Biochemist: What is the target, and where does the binder sit?

Structural biologist: It is a phage gp6-like head-tail connector protein. Our 92-residue minibinder lays its second and third helices across a helical patch of leucines and prolines edged by charged residues. The structures and binding effects are all model predictions, so experiments might show otherwise.

Biochemist: The target sequence is: MEKSVLPLLKARLGISTDVRDPLLNAIISGIGSDCENTYGITLEEGKPEHILFVLDWATWKYQHPEDGTTPRSIQFRLKNLIIGKVGVSNEQSDVG

The starting binder, our first reference, is: SSRRDEIRRQAEELKEEAKKFDNKRLKIVIALFLYMIDNPEASRRNRSTIRAMREVVRNLIKDADPEIAELMARLIEALEEFLELEEEEEAQ

In silico complex, binder last:
Amino acid sequence: MEKSVLPLLKARLGISTDVRDPLLNAIISGIGSDCENTYGITLEEGKPEHILFVLDWATWKYQHPEDGTTPRSIQFRLKNLIIGKVGVSNEQSDVG
Amino acid sequence: SSRRDEIRRQAEELKEEAKKFDNKRLKIVIALFLYMIDNPEASRRNRSTIRAMREVVRNLIKDADPEIAELMARLIEALEEFLELEEEEEAQ
């Protein structure tokens, strides 16, 4: 996940140096660990939706380093990822 | 729109052409681009992500051989066209 997200995160934040790479990678890695440990979601680099989700959340965390909360928009997208993980088993297939 | 369909067709062509190169960052950007074309809510939420994708490709082009640099330049043009389309739709 870090290799896919880090370049985009740096470009989005306007960061051109490597000095902050350890901090940025720790944020990205922490998001991945939180998803696995709390929600049982394994984030995959092969899934654009997962890349964009991590990118948006890491951007927010970097810009709000002292805020321990999770923004409503991220919570909504996390819910959609959880539903997508189990959505096939909950599908109303008798409609079509 | 027909303009969105044309941009998507260009992105699919770029995806196919990128297969002959060993450049993971380029392939990731193209995959994200196709995803955002197909999911307008995702693209509208985050114009800065499209601009970041463009910047990543601009950085890749600096060290690229001519053949892959041409592909990267075409990707930049398609990203710019998509940004214009998204800004026009937002203004409506």

Binder Ile28 touches target Ser4, Thr49 hydrogen-bonds to target Arg12, and Leu14 and Glu80 make no steady contact. How would you describe the impact of L14I, I28T, T49S and E80R?

Structural biologist: Negligible, most likely, so the reference stays. Thr28 only grazes the target, but Ser49 keeps the hydrogen bond, suggesting either small hydroxyl side chain serves.

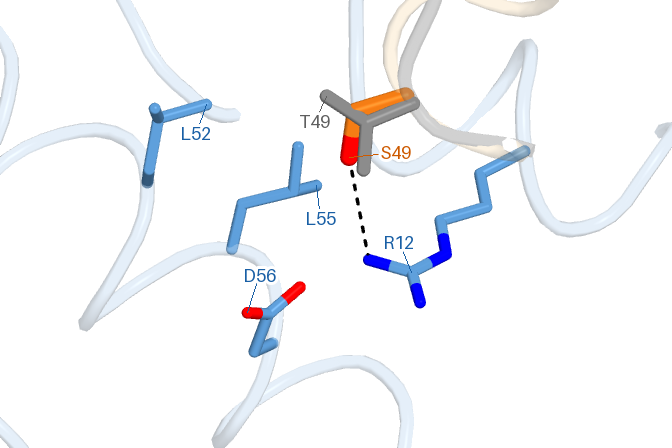
T49S near target Arg12 and Leu55, with the old side chain gray, the new orange and target residues blue. In every panel, a dashed line is a polar contact in that particular model; only those that persist from model to model count as bonds in the text.

Biochemist: Binder Arg25 meets target Pro7, Ala31 grazes target Pro48, and Val56 covers target Pro7 and Leu8. Are R25L, A31I and V56F likely to reinforce the interaction?

Structural biologist: No, likely undermined badly. Leu25 and Ile31 rest against those prolines, but Phe56 and binder Met53 lose target Leu8, and binder Glu55 loses target Ala11. The bulky ring may push helix 3 away.

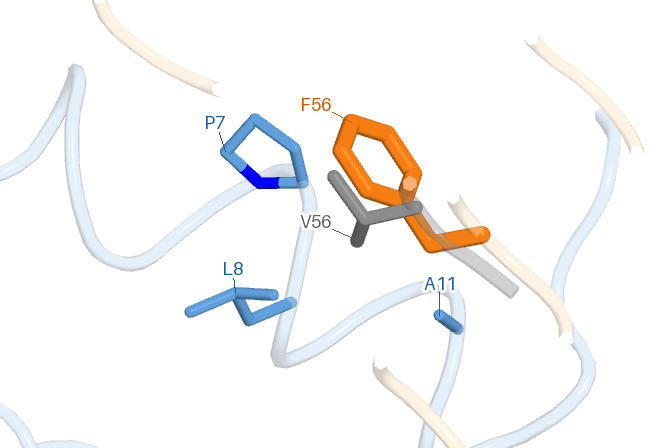
V56F near target Pro7, Leu8 and Ala11.

Biochemist: Binder Tyr35 spans target Pro48, Glu49 and Leu52, while binder Ala52 and Glu55 meet target Ala11. Would I28V, Y35M, A52Y and E55Q compromise the hold?

Structural biologist: Yes, likely severely. This candidate has no reliable placement. Losing one ring and crowding in another could both contribute.

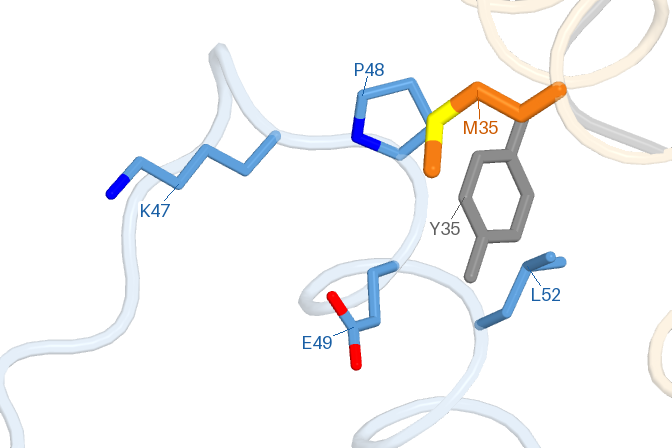
Y35M overlaid on the reference pose, near target Pro48, Glu49 and Leu52.

Biochemist: Binder Ser48 hydrogen-bonds to target Arg12, Ala52 lies against it, and Met53 touches target Leu8. Would S48A, A52T and M53D hurt how the binder sticks?

Structural biologist: Yes, they're predicted to hurt greatly, leaving its position uncertain. Burying aspartate against leucine is a plausible cost.

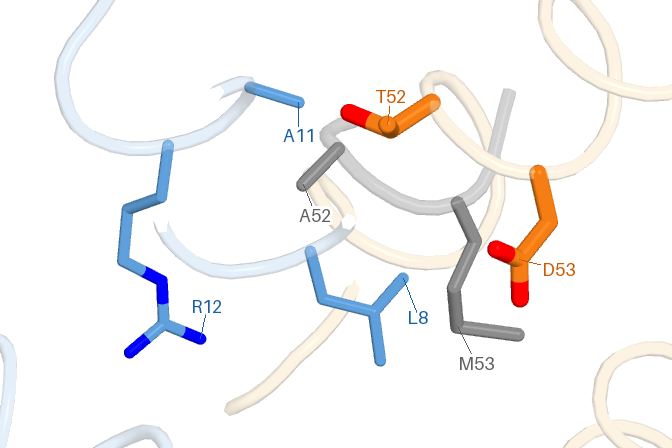
A52T and M53D near target Leu8, Ala11 and Arg12.

Biochemist: Binder Met36 brushes target Leu52, beside the binder's Tyr35. What do I28H, Y35D, M36F and T49Y do to affinity?

Structural biologist: Predicted affinity decreases, and the binder relocates. Asp35 forms a salt bridge with target Arg20, and Tyr49 reaches target Tyr62. These contacts apparently cannot replace the original hydrophobic fit.

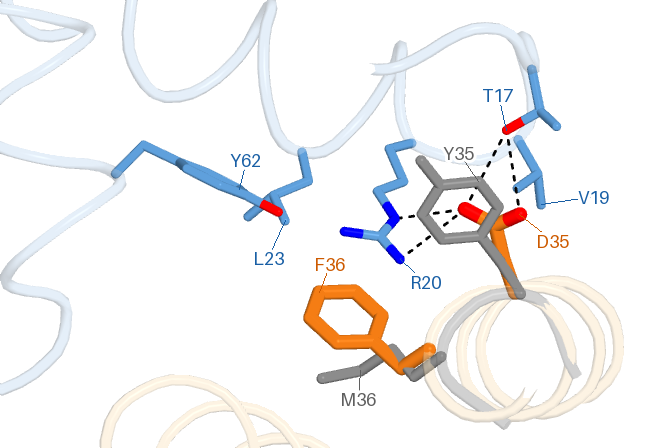
Y35D and M36F near target Thr17, Val19 and Arg20, with the old binder overlaid on the new pose.

Biochemist: Binder Met53 and Val56 share target Leu8, and Tyr35 covers target Pro48. What is the impact of Y35R, M53D and V56W?

Structural biologist: Strongly negative, most likely. No dependable arrangement emerges; two charges and a large ring probably suit this greasy surface poorly.

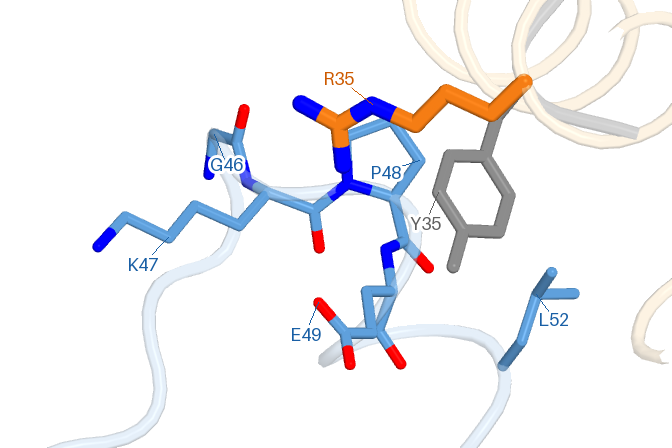
Y35R overlaid on the reference pose, near target Pro48, Glu49 and Leu52.

Biochemist: Binder Arg25 and Glu55 touch target Pro7 and Ala11, respectively. Are R25E, Y35G, M36L and E55F likely to reinforce binding?

Structural biologist: No, likely undermined heavily, with no clear docking. Glycine removes Tyr35's ring and may loosen the helix, though no change is isolated.

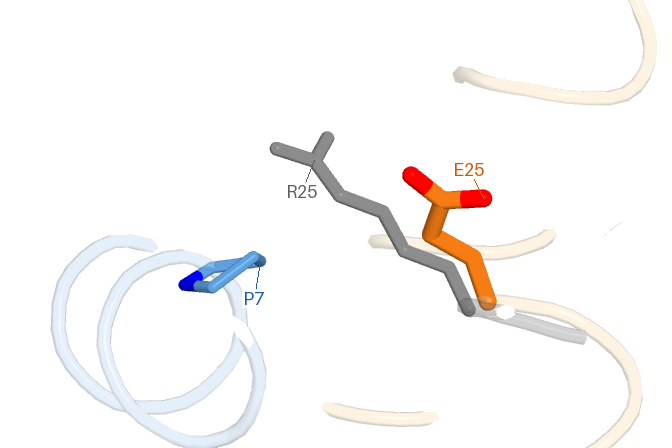
R25E overlaid on the reference pose, near target Pro7.

Biochemist: Binder Met36 only skims target Leu52, and Asn46 skims target Arg12 and Asp56. Would M36L, N46S and E80R compromise the hold?

Structural biologist: Unlikely; it would probably tighten greatly, and this becomes the reference. Leu36 settles against target Leu52, while Ser46 and Arg80 make no steady contact. Closer hydrophobic packing may explain it, but all three changes came together.

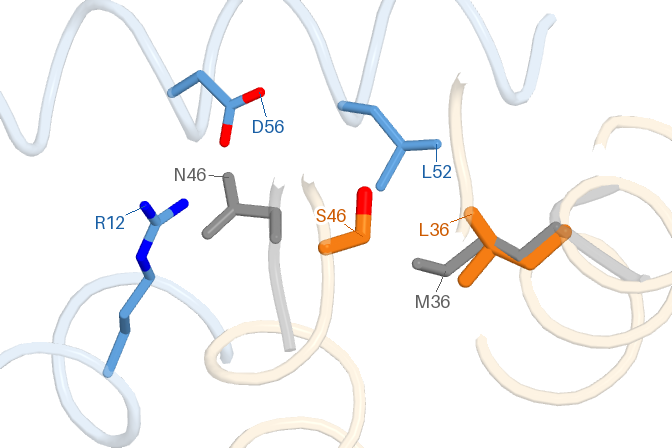
M36L and N46S near target Arg12, Leu52 and Asp56.

Biochemist: Binder Ile28, Leu36 and Ser48 meet target Ser4, Leu52 and Arg12, respectively. Would I28Y, L36Y and S48W hurt?

Structural biologist: Yes, they're predicted to hurt badly. The binder finds no convincing position, perhaps because three aromatic side chains overfill the interface.

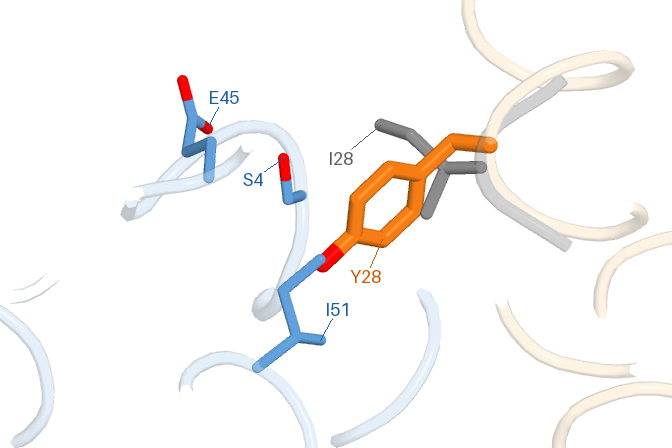
I28Y overlaid on the reference pose, near target Ser4, Glu45 and Ile51.

Biochemist: Binder Arg25 touches target Pro7, Ser48 bonds to target Arg12, and Val57 has no steady partner on the target. Evaluate R25Q, S48G and V57A.

Structural biologist: No discernible effect on computed affinity, so the reference stays. Gln25 adds hydrogen bonds to the backbone of target Lys3 and Ser4, while Gly48 loses the arginine bond. These may cancel, or neither may matter much.

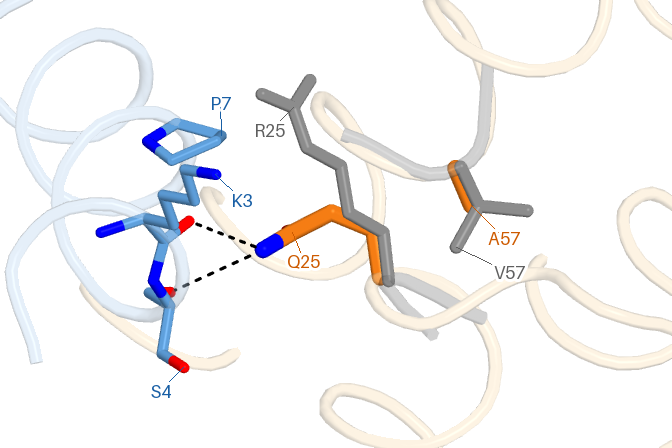
R25Q and V57A near target Lys3, Ser4 and Pro7.

Biochemist: Binder Arg45 lies against target Arg77 despite their like charges, while Arg25 and Ile28 meet target Pro7 and Ser4. How would you describe R25V, I28L and R45P?

Structural biologist: Negative, most likely. Leu28 keeps its contact, and binder Ala42 and Ser43 gain hydrogen bonds, but Val25 loses target Pro7 and binder Thr49 loses target Leu55. Proline may reshape the start of helix 3, outweighing any relief from repulsion.

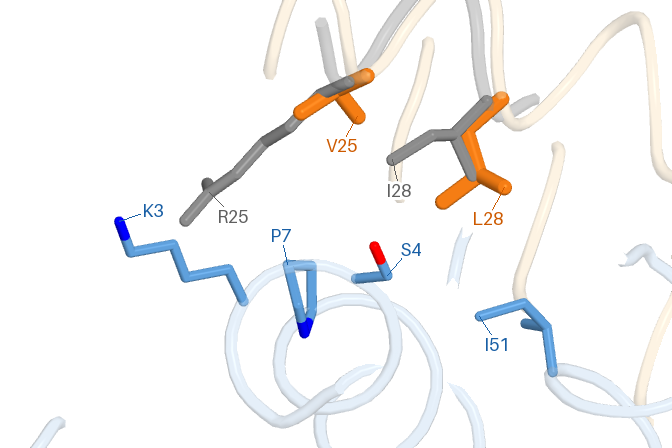
I28L and R25V near target Ser4, Pro7 and Ile51.

Biochemist: Binder Tyr35 and Leu36 share target Leu52; binder Ala52 and Met53 face target Ala11 and Leu8. Are Y35H, L36Y, A52E and M53W likely to reinforce the interaction?

Structural biologist: No, likely undermined severely. Without a trustworthy placement, I can only suspect excess bulk and polarity at these hydrophobic contacts.

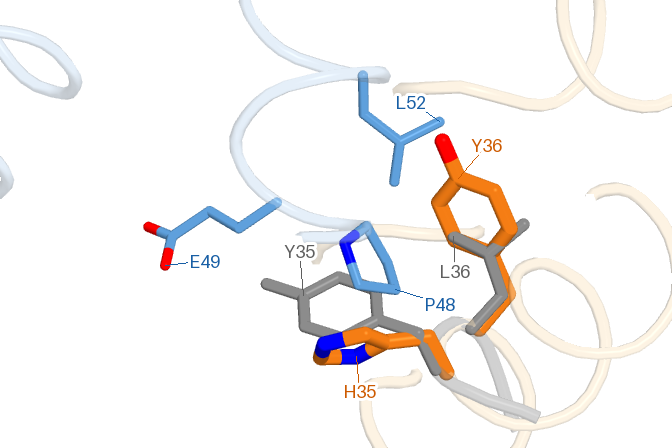
Y35H and L36Y overlaid on the reference pose, near target Pro48, Glu49 and Leu52.

Biochemist: Binder Ser48 and Thr49 both hydrogen-bond to target Arg12, and Val56 covers target Pro7 and Leu8. Would S48Y, T49Q and V56I compromise the hold?

Structural biologist: Yes, likely by a lot. Both bonds disappear. Ile56 additionally reaches target Ala11, but binder Met53 and Glu55 lose their contacts, suggesting that larger side chains prop helix 3 away.

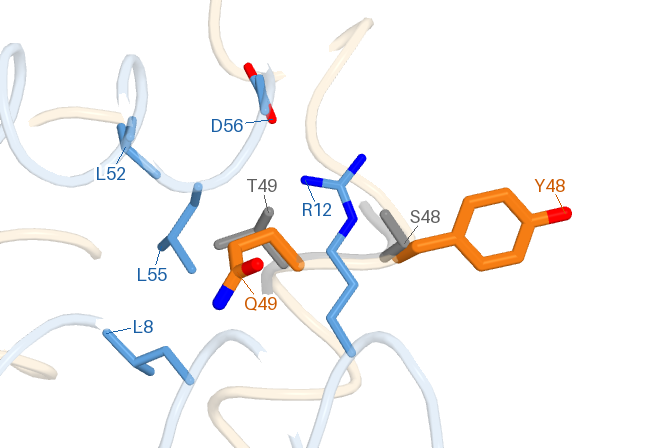
T49Q and S48Y near target Arg12 and Leu55.

Biochemist: Binder Leu32 nestles among target Pro48, Ile51 and Leu52, with binder Ala31 and Tyr35 also at that proline. Would A31L, L32K, Y35W and S48A hurt?

Structural biologist: Yes, they're predicted to hurt greatly, leaving no settled pose. Lysine probably fits that nonpolar hollow poorly, and its enlarged neighbours may crowd it.

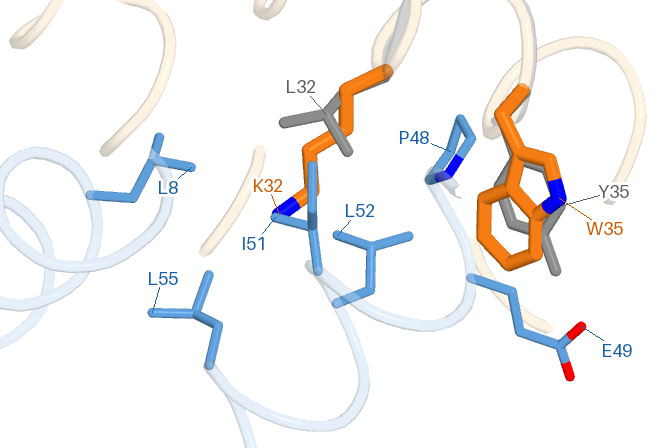
L32K and Y35W overlaid on the reference pose, near target Pro48, Ile51 and Leu52.

Biochemist: Binder Glu13 lacks steady contact, Ile28 touches target Ser4, and Ser48 and Thr49 bond to target Arg12. Evaluate E13R, I28L, S48A and T49S.

Structural biologist: Predicted affinity increases, making this the reference. Leu28 retains target Ser4, and Arg13 stays off the interface. Ala48 rests against target Arg12 while Ser49 bonds to it, so one hydroxyl seems sufficient. The contacts don't explain the gain itself.

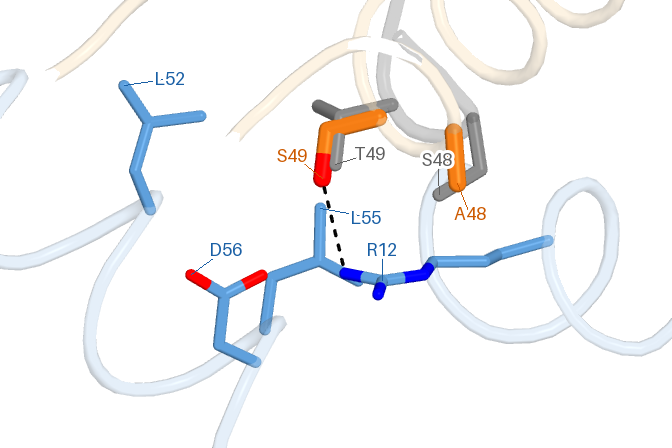
T49S and S48A near target Arg12, Leu55 and Asp56.

Biochemist: Binder Ala31 and Leu32 face target Pro48; binder Ala52 and Glu55 touch target Ala11. What is the impact of A31V, L32F, A52E and E55I?

Structural biologist: Very negative, most likely, with no credible docking. Phenylalanine and glutamate may be too large for those snug positions.

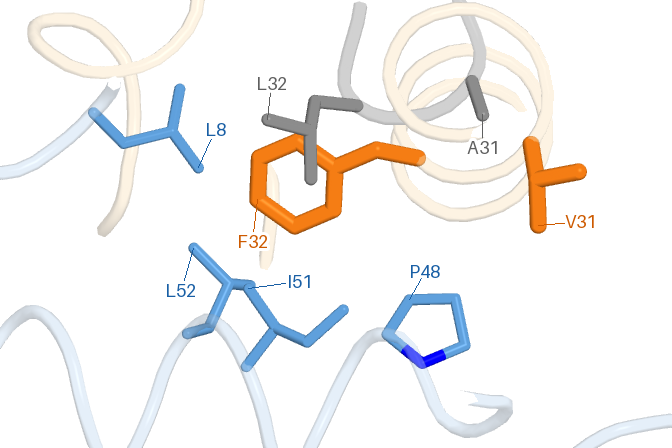
L32F and A31V near target Pro48, Ile51 and Leu52.

Biochemist: Binder Arg45 meets target Arg77, while Met53 and Val56 cover target Leu8. Are R45N, M53R and V56L likely to reinforce binding?

Structural biologist: No, likely undermined sharply. The placement is unresolved; putting a charge against that leucine is again a suspect.

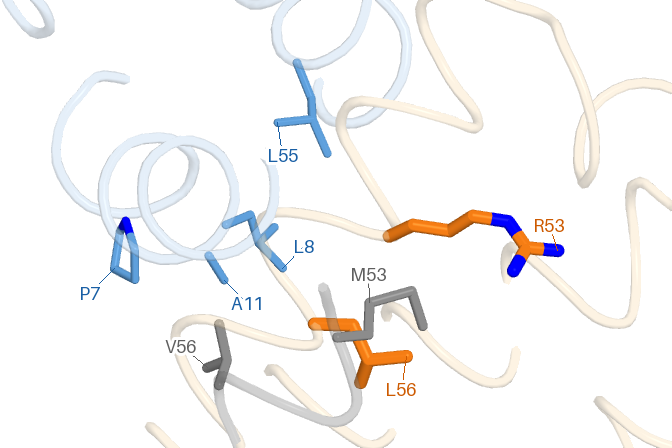
V56L and M53R overlaid on the reference pose, near target Pro7, Leu8 and Ala11.

Biochemist: Which candidate comes out best?

Structural biologist: The one carrying M36L, N46S and E80R, followed by E13R, I28L, S48A and T49S. It is predicted to bind far better than the start, with a confidently modelled interface.

Its sequence is: SSRRDEIRRQAERLKEEAKKFDNKRLKLVIALFLYLIDNPEASRRSRASIRAMREVVRNLIKDADPEIAELMARLIEALREFLELEEEEEAQ

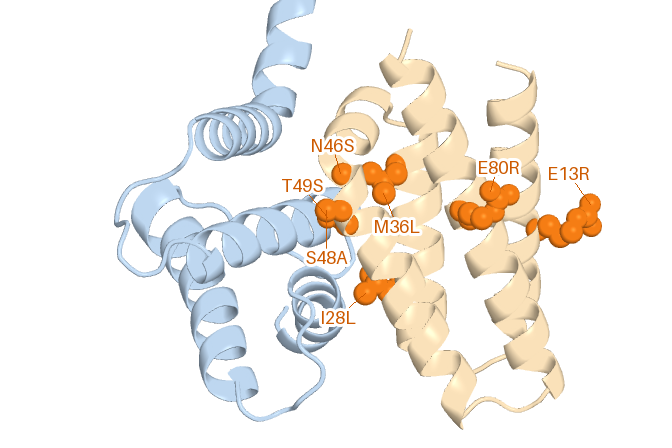
The final complex, with the target pale blue, the binder pale orange and side chains that differ from the start as orange spheres.

Biochemist: So what does this target want from a binder?

Structural biologist: The predictions favor closely fitted hydrophobic side chains. On helix 2, binder Leu32, Tyr35 and Leu36 cover the patch around target Pro48 and Leu52. On helix 3, binder Ala52, Met53 and Val56 cover target Pro7, Leu8 and Ala11. Beside target Arg12, they favor a small residue at binder position 48 and a small hydroxyl at 49, while positions 25 and 28 tolerate some variation. They disfavor charges at binder positions 32, 35, 52 and 53, losing Tyr35, and extra bulk along helix 3's contact face, though each warning is inferred from changes made in groups.